Nanobody variants against the carrier domain of surfactin synthase subunit 1

The target is a carrier domain from subunit 1 of Bacillus subtilis surfactin synthase, the enzyme that assembles the lipopeptide surfactin.

Target sequence: APTTDMEELLAGIWQDVLGMSEVGVTDNFFSLGGDSIKGIQMASRLNQHGWKLEMKDLFQHPTIEELTQYVERAE

Starting nanobody (VHH) sequence: EVQLVESGGGLVQPGRSLTLSCAASGFTSGIDAAGWYRQAPGKQRELVAAILDSNAMYADSVKGRFTISRDNAKNSIYLQMNSLRPEDTALYYCAAADESRPEKLYWGQGTQVTVSS

Backbone model:
């Protein structure tokens, strides 16, 4: 289960773009059915909330737990 | 019903350019994310480019040569392919999500691009 505000934000976005009712913070985005188009949907949703994430970081760190370290405040 | 129809493929010599078009219809709330994938015979389908709002992403193998764009008034997605190489030969697929159901991707039937001397 998500344990921080950022983990909750990411989980909600993943649920929306992946069409799932729940997502664990150790689940792998690509194992859940994610792909590059869904990745850019995720990045755009984060940007709408004032955050940014590079796609390379999603490919290298595909879990919510890992990604929280790579999300940065957008300018 | 949702439909994506690709066009613009063909046979071209290396170094030449092509523009692929994807005409979308039947989307109820408009196009969310959209992109182009390609699949060469015997290989797995791979991303070429994707776009949503101001965000665009390209495969490393096409960066600097291909440009994705979209025209919301025409519900169309484009792929400008410059400096084509034989390894770009593939069946190119358009894919897009509806804003009302962003988890579901719709796919076109594909348009063939062949780059050969």

The modelled site is mostly helical and takes in target residues Asp16 to Gly19, much of the stretch from Asp35 to Gln48, and Met55 and Phe59. Numbering runs sequentially along each chain and follows no antibody scheme. All structures here are computed, and every verdict on binding is a prediction drawn from them, not a measurement. Each variant is made from the best design so far, called the baseline, and judged against it.

1. P102G replaces a proline in the binder's CDR3 with glycine. The starting design has no reliable placement on the target, so its residues have no assignable partners. P102G is likely a setback, and Pro102 stays. The variant cannot be placed either, though trading a rigid ring for the most flexible residue may loosen the loop.

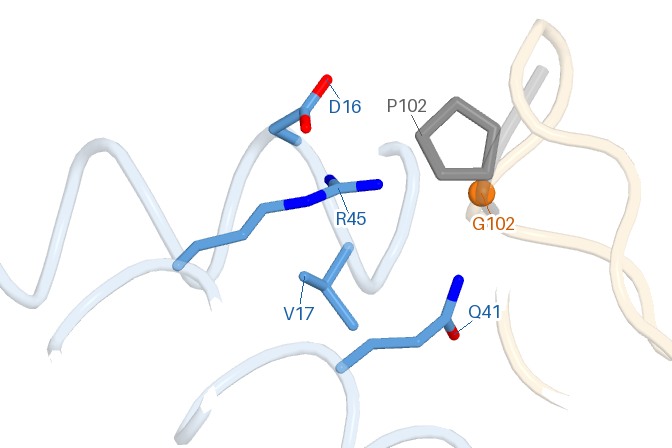
P102G, with the old side chain in gray, the new one in orange, and target Asp16, Val17, Gln41 and Arg45 in blue. Each close-up shows one of several predicted models, with close polar atoms joined by dashes; the discussion ignores those that don't recur across predictions.

2. E103K reverses the charge of binder Glu103, a CDR3 residue whose partners are undefined. The predicted effect on binding, judged against the baseline, is a reduction, and the edit is dropped. The pose remains uncertain, so the loss cannot be traced to any particular target charge.

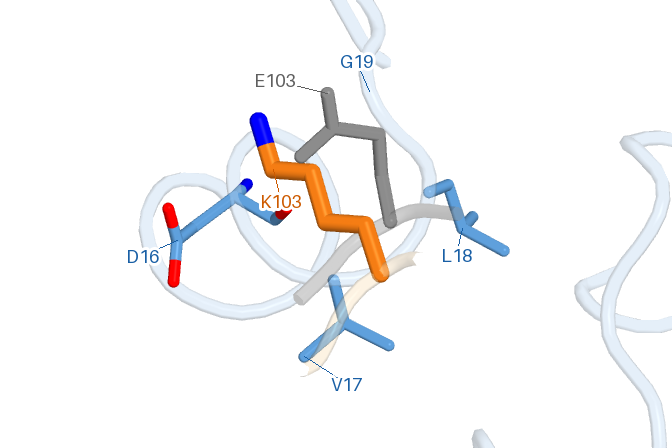
E103K beside target Asp16, Val17, Leu18 and Gly19.

3. D32E lengthens binder Asp32 in CDR1 by one carbon while keeping its charge; its contacts in the baseline are unknown. Owing to D32E, the complex is expected to weaken, so Asp32 is retained. No trustworthy pose emerges, but the result suggests that side-chain length matters here.

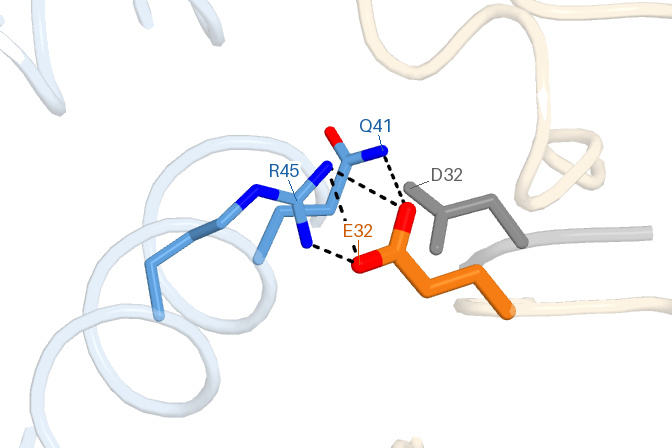
D32E with target Gln41 and Arg45.

4. A97R and P102M put two long side chains into the binder's CDR3, at positions with no established contacts. The pair is likely a setback and is not kept. With no dependable pose and two simultaneous changes, the cost cannot be assigned to either the added charge or the missing proline.

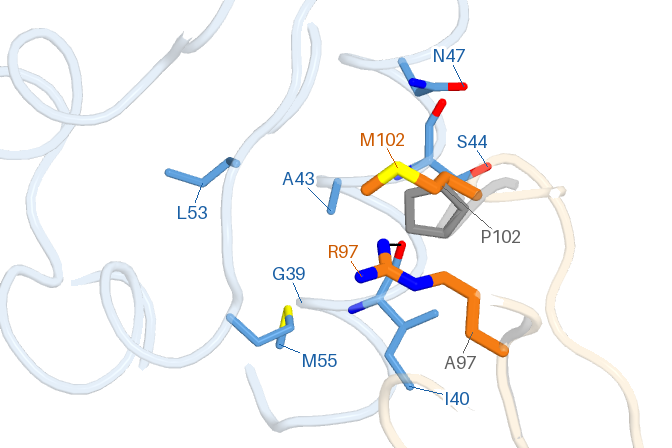
P102M and A97R, with the old binder laid onto the new pose, near target residues including Ile40, Ser44, Asn47 and Met55.

5. D32Y exchanges binder Asp32, still without defined partners, for a large neutral aromatic residue. Its computed effect on binding is a reduction, and the baseline stands. The variant's placement is unresolved. Since glutamate also falls short, a short acidic side chain may suit this position best.

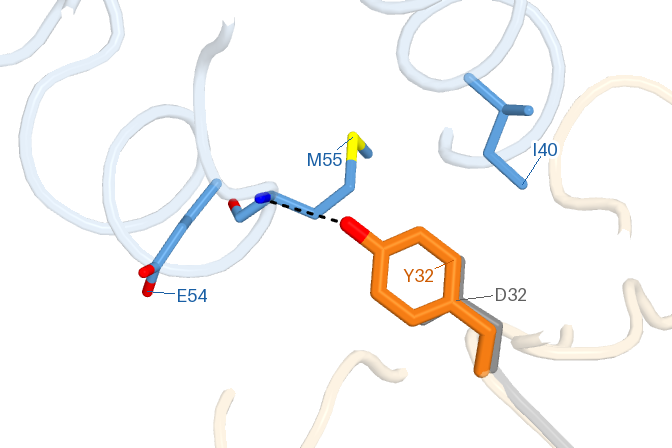
D32Y, with the old binder superposed on the new pose and target Ile40, Glu54 and Met55 drawn.

6. A33S and P102D add a hydroxyl to the binder's CDR1 and an acid to its CDR3, replacing residues whose contacts are unsettled. With these edits the modelled complex weakens, and both are dropped. No reliable contacts explain why. Every variant lacking Pro102 has fared worse, which fits a role in shaping the loop, although only P102G tests that alone.

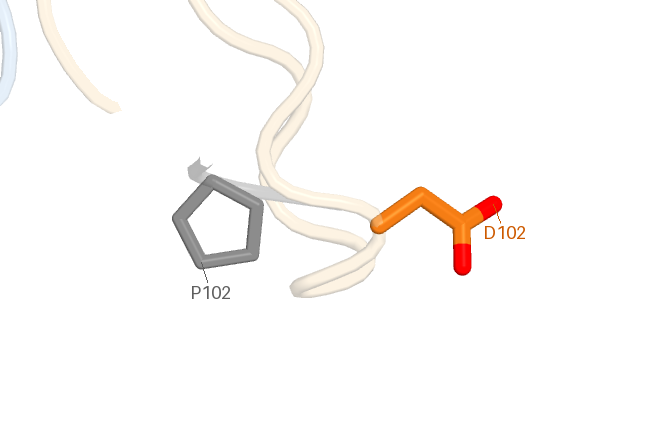
P102D, with the old binder laid onto the new pose and no target residue near enough to draw.

7. A50R replaces the methyl group of binder Ala50 in CDR2, which has no assigned partner, with a long cationic side chain. A50R is likely a step back, and Ala50 stays. The pose is again uncertain, leaving bulk and charge as equally possible causes.

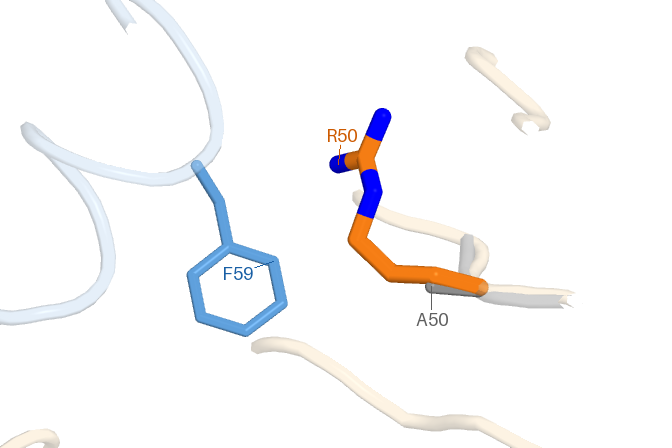
A50R and target Phe59, with the old binder overlaid on the new pose.

8. L105F swaps binder Leu105 in CDR3, likewise without known contacts, for an aromatic residue. The predicted effect on binding, judged against the baseline, is an improvement, and this variant becomes the baseline. The nanobody now takes a credible pose, with Phe105 resting against target Ile37 and Gln41. A broad, flat ring probably covers the isoleucine and the glutamine's carbon chain better than a branched leucine can.

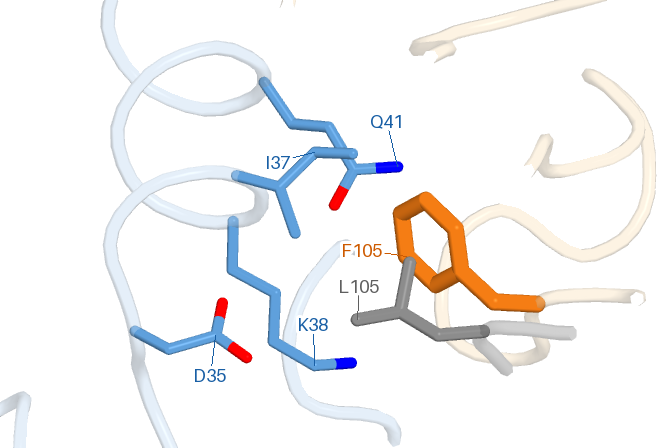
L105F among target Asp35, Ile37, Lys38 and Gln41.

9. D53T puts a neutral, branched residue in place of binder Asp53, which only grazes target Ser44 and Gln48 from CDR2. Owing to D53T, the complex is predicted to weaken greatly, and Asp53 is kept. The variant has no dependable pose. Such light contacts do not explain so large a loss; aspartate may help shape the CDR2 turn, as it often does in tight loops.

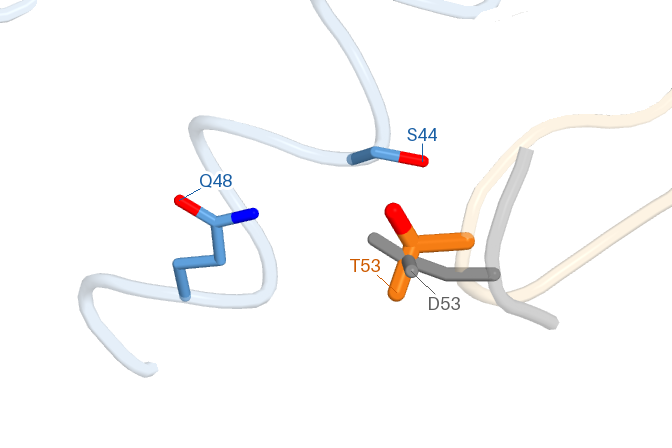
D53T near target Ser44 and Gln48, with the variant laid onto the earlier design's pose.

10. A50Q introduces a longer, polar side chain at binder Ala50, which in the baseline sits against target Ile37. A50Q is likely a major setback and is discarded. The nanobody can no longer be placed with confidence. Both glutamine and arginine do worse than alanine, suggesting that the space next to this hydrophobic target residue accommodates long, polar groups poorly.

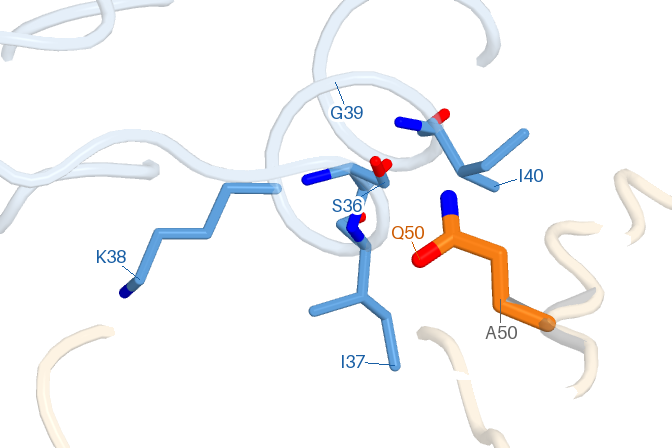
A50Q overlaid on the earlier design's pose, alongside target Ser36 through Ile40.

11. N55D turns the amide of binder Asn55 into a carboxylate. This CDR2 residue lies against target Ile40 and hydrogen-bonds to target Ser44 and Asn47. The computed effect on binding is a large reduction, so Asn55 stays. The variant's pose is unresolved. Aspartate has nearly the same shape, so the likely costs are a lost hydrogen-bond donor and a charge pressed against a nonpolar surface.

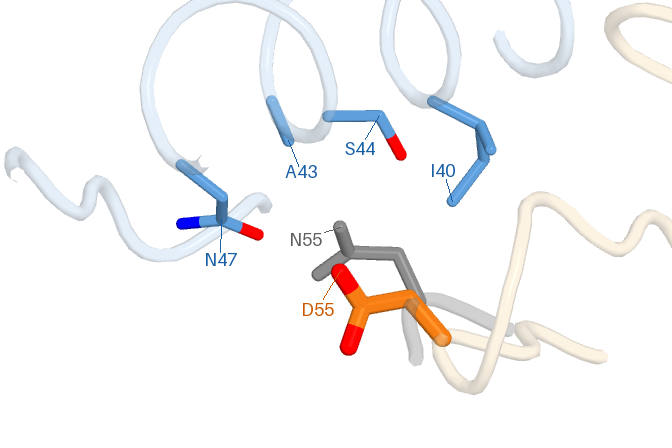
N55D superposed on the earlier design's pose, with target Ile40, Ala43, Ser44 and Asn47.

12. E103S shortens and neutralizes binder Glu103, which in the baseline touches target Leu18 and Gly19 and makes a backbone hydrogen bond with target Lys38. Owing to E103S, the modelled complex strengthens, and the edit joins L105F in the baseline. Ser103 keeps the Leu18 contact and the backbone bond but no longer reaches Gly19. A small, uncharged residue may settle here more easily than a long, charged one, which would also fit the result for lysine.

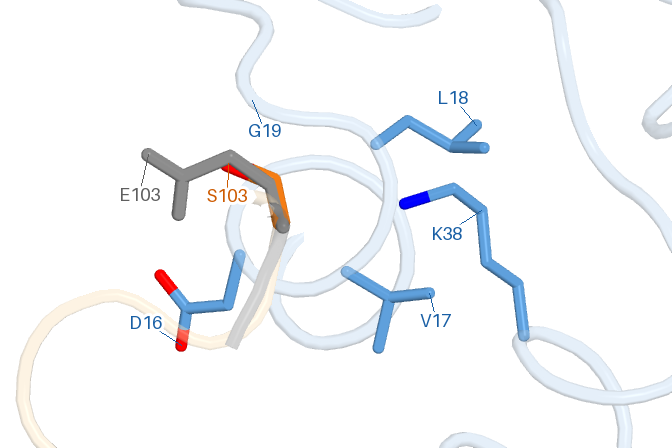
E103S with target Asp16 through Gly19 and Lys38.

13. A56T and M57H change neighbouring residues in the binder's CDR2. Ala56 just brushes target Ile40, while Met57 lies against target Ser36 and Ile40. The pair is likely an improvement, and both edits enter the baseline. Thr56 still makes only glancing contact with Ile40, whereas His57 keeps both of methionine's partners and adds target Phe59. Packing between the two rings is a plausible source of the gain, but neither edit is tested alone, so the credit cannot be divided.

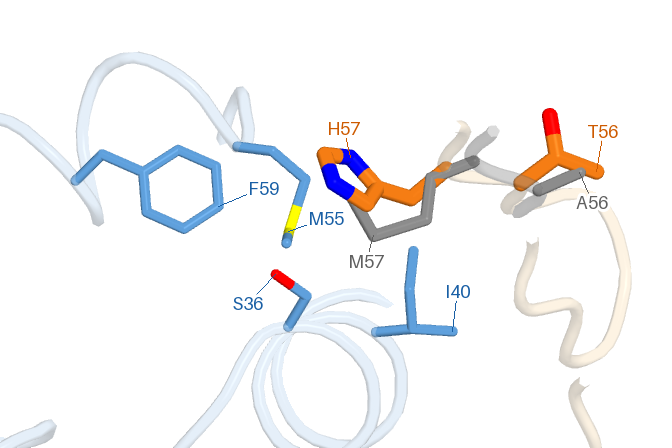
M57H and A56T beside target Ser36, Ile40, Met55 and Phe59.

14. G35H and D53S add a ring in the binder's CDR1 and remove a charge from its CDR2. Gly35 lightly touches target Ile37, and Asp53 now hydrogen-bonds to target Ser44. Their predicted effect on binding is a steep reduction, and neither is kept. No reliable pose remains. Histidine may crowd Ile37, and serine may lack whatever threonine failed to supply at position 53; either or both could be responsible.

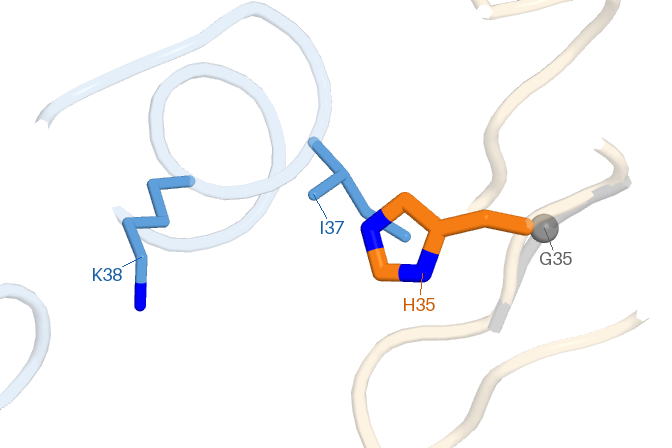
G35H near target Ile37 and Lys38, with the variant laid onto the earlier design's pose.

15. F105W enlarges the ring of binder Phe105, which contacts target Ile37, Lys38 and Gln41 in the current baseline. With F105W the complex is expected to weaken, so Phe105 stays. Trp105 retains only Ile37. Elsewhere, binder Ala33 loses target Ile37, and binder Ser103 loses both its contact with target Leu18 and its backbone bond with Lys38. In exchange, binder Leu47 meets target Ile37 and binder Pro102 meets target Arg45. The larger indole appears to shift the interface, making phenylalanine a better fit than either leucine or tryptophan.

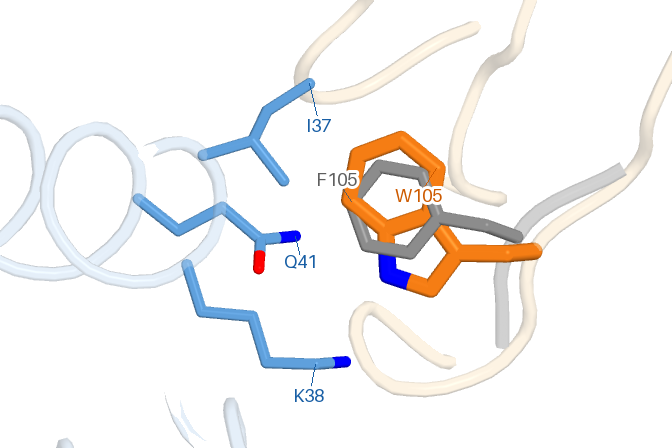
F105W with target Ile37, Lys38 and Gln41.

16. A33Y places a phenol ring at binder Ala33, which sits against target Ile37 and Gln41. A33Y is likely a severe setback, and the baseline is unchanged. The variant cannot be positioned reliably. Since a methyl group already reaches the target here, tyrosine probably has too little room.

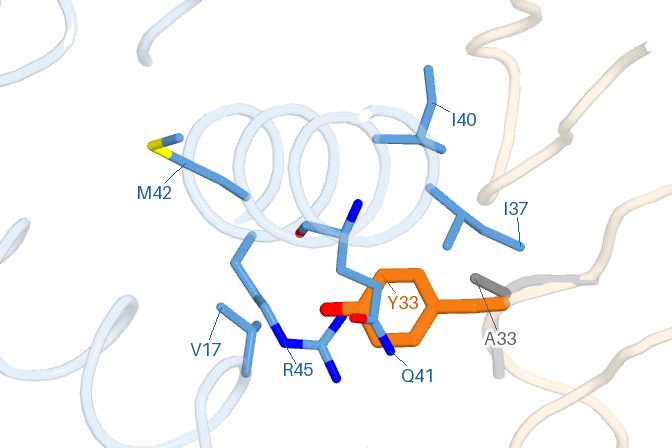
A33Y overlaid on the earlier design's pose, among target residues including Val17, Ile37, Gln41 and Arg45.

17. S103V substitutes a branched, nonpolar residue for binder Ser103, which touches target Leu18 and shares a backbone hydrogen bond with target Lys38. The computed effect on binding, judged against the baseline, is a large reduction, and Ser103 is retained. The pose becomes uncertain. Unlike serine or glutamate, valine branches right beside the backbone, which may disfavor the loop shape that this bond requires.

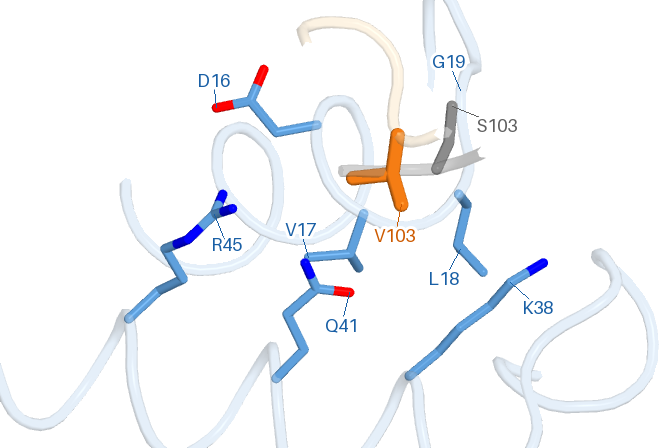
S103V superposed on the earlier design's pose, with target residues including Leu18, Gly19, Lys38 and Gln41.

The best design overall carries L105F, E103S, A56T and M57H. It is predicted to bind far better than the start, although its modelled interface is only moderately confident.

Final sequence: EVQLVESGGGLVQPGRSLTLSCAASGFTSGIDAAGWYRQAPGKQRELVAAILDSNTHYADSVKGRFTISRDNAKNSIYLQMNSLRPEDTALYYCAAADESRPSKFYWGQGTQVTVSS

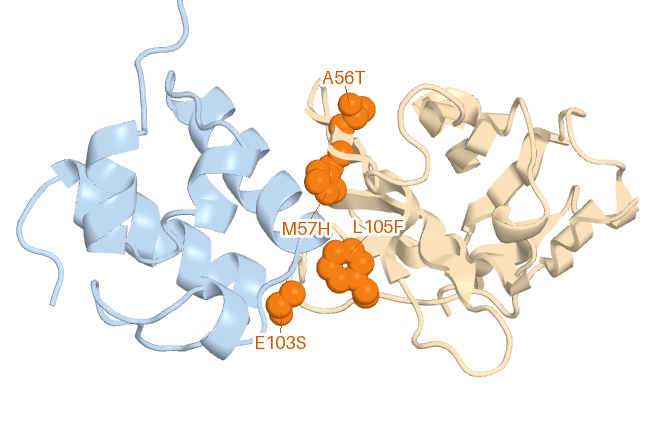
The whole final complex, with the target in pale blue, the binder in pale orange and the side chains that differ from the start as orange spheres.

The predictions favor a binder that covers target Ile37 and Gln41 with one medium-sized aromatic ring and small residues nearby. Binder Phe105 supplies the ring and also reaches target Lys38, while binder Ala33 and Ala50 fit closely against Ile37. Binder Asp32 adds a short acid that, in the final model, hydrogen-bonds to target Gln41 and forms a salt bridge with target Arg45.

In CDR2, they favor compact polar groups along the target helix. Binder Asp53 hydrogen-bonds to target Ser44, and the neutral amide of binder Asn55 lies on target Ile40 while bonding to Asn47. Binder His57, favored as a pair with Thr56, spans target Ser36, Ile40 and Phe59. Binder Leu52 and framework Leu47 also touch the target but are untested. In CDR3, the preference is for a rigid Pro102 followed by a small, unbranched Ser103, which make backbone hydrogen bonds with target Gln41 and Lys38, respectively.

On the binder, the predictions argue against bulk at positions 33 and 50, larger residues at 32, threonine at 53 and an acid at 55. They also disfavor giving up the proline at 102, long charged or branched side chains at 103, and a ring as large as tryptophan's at 105.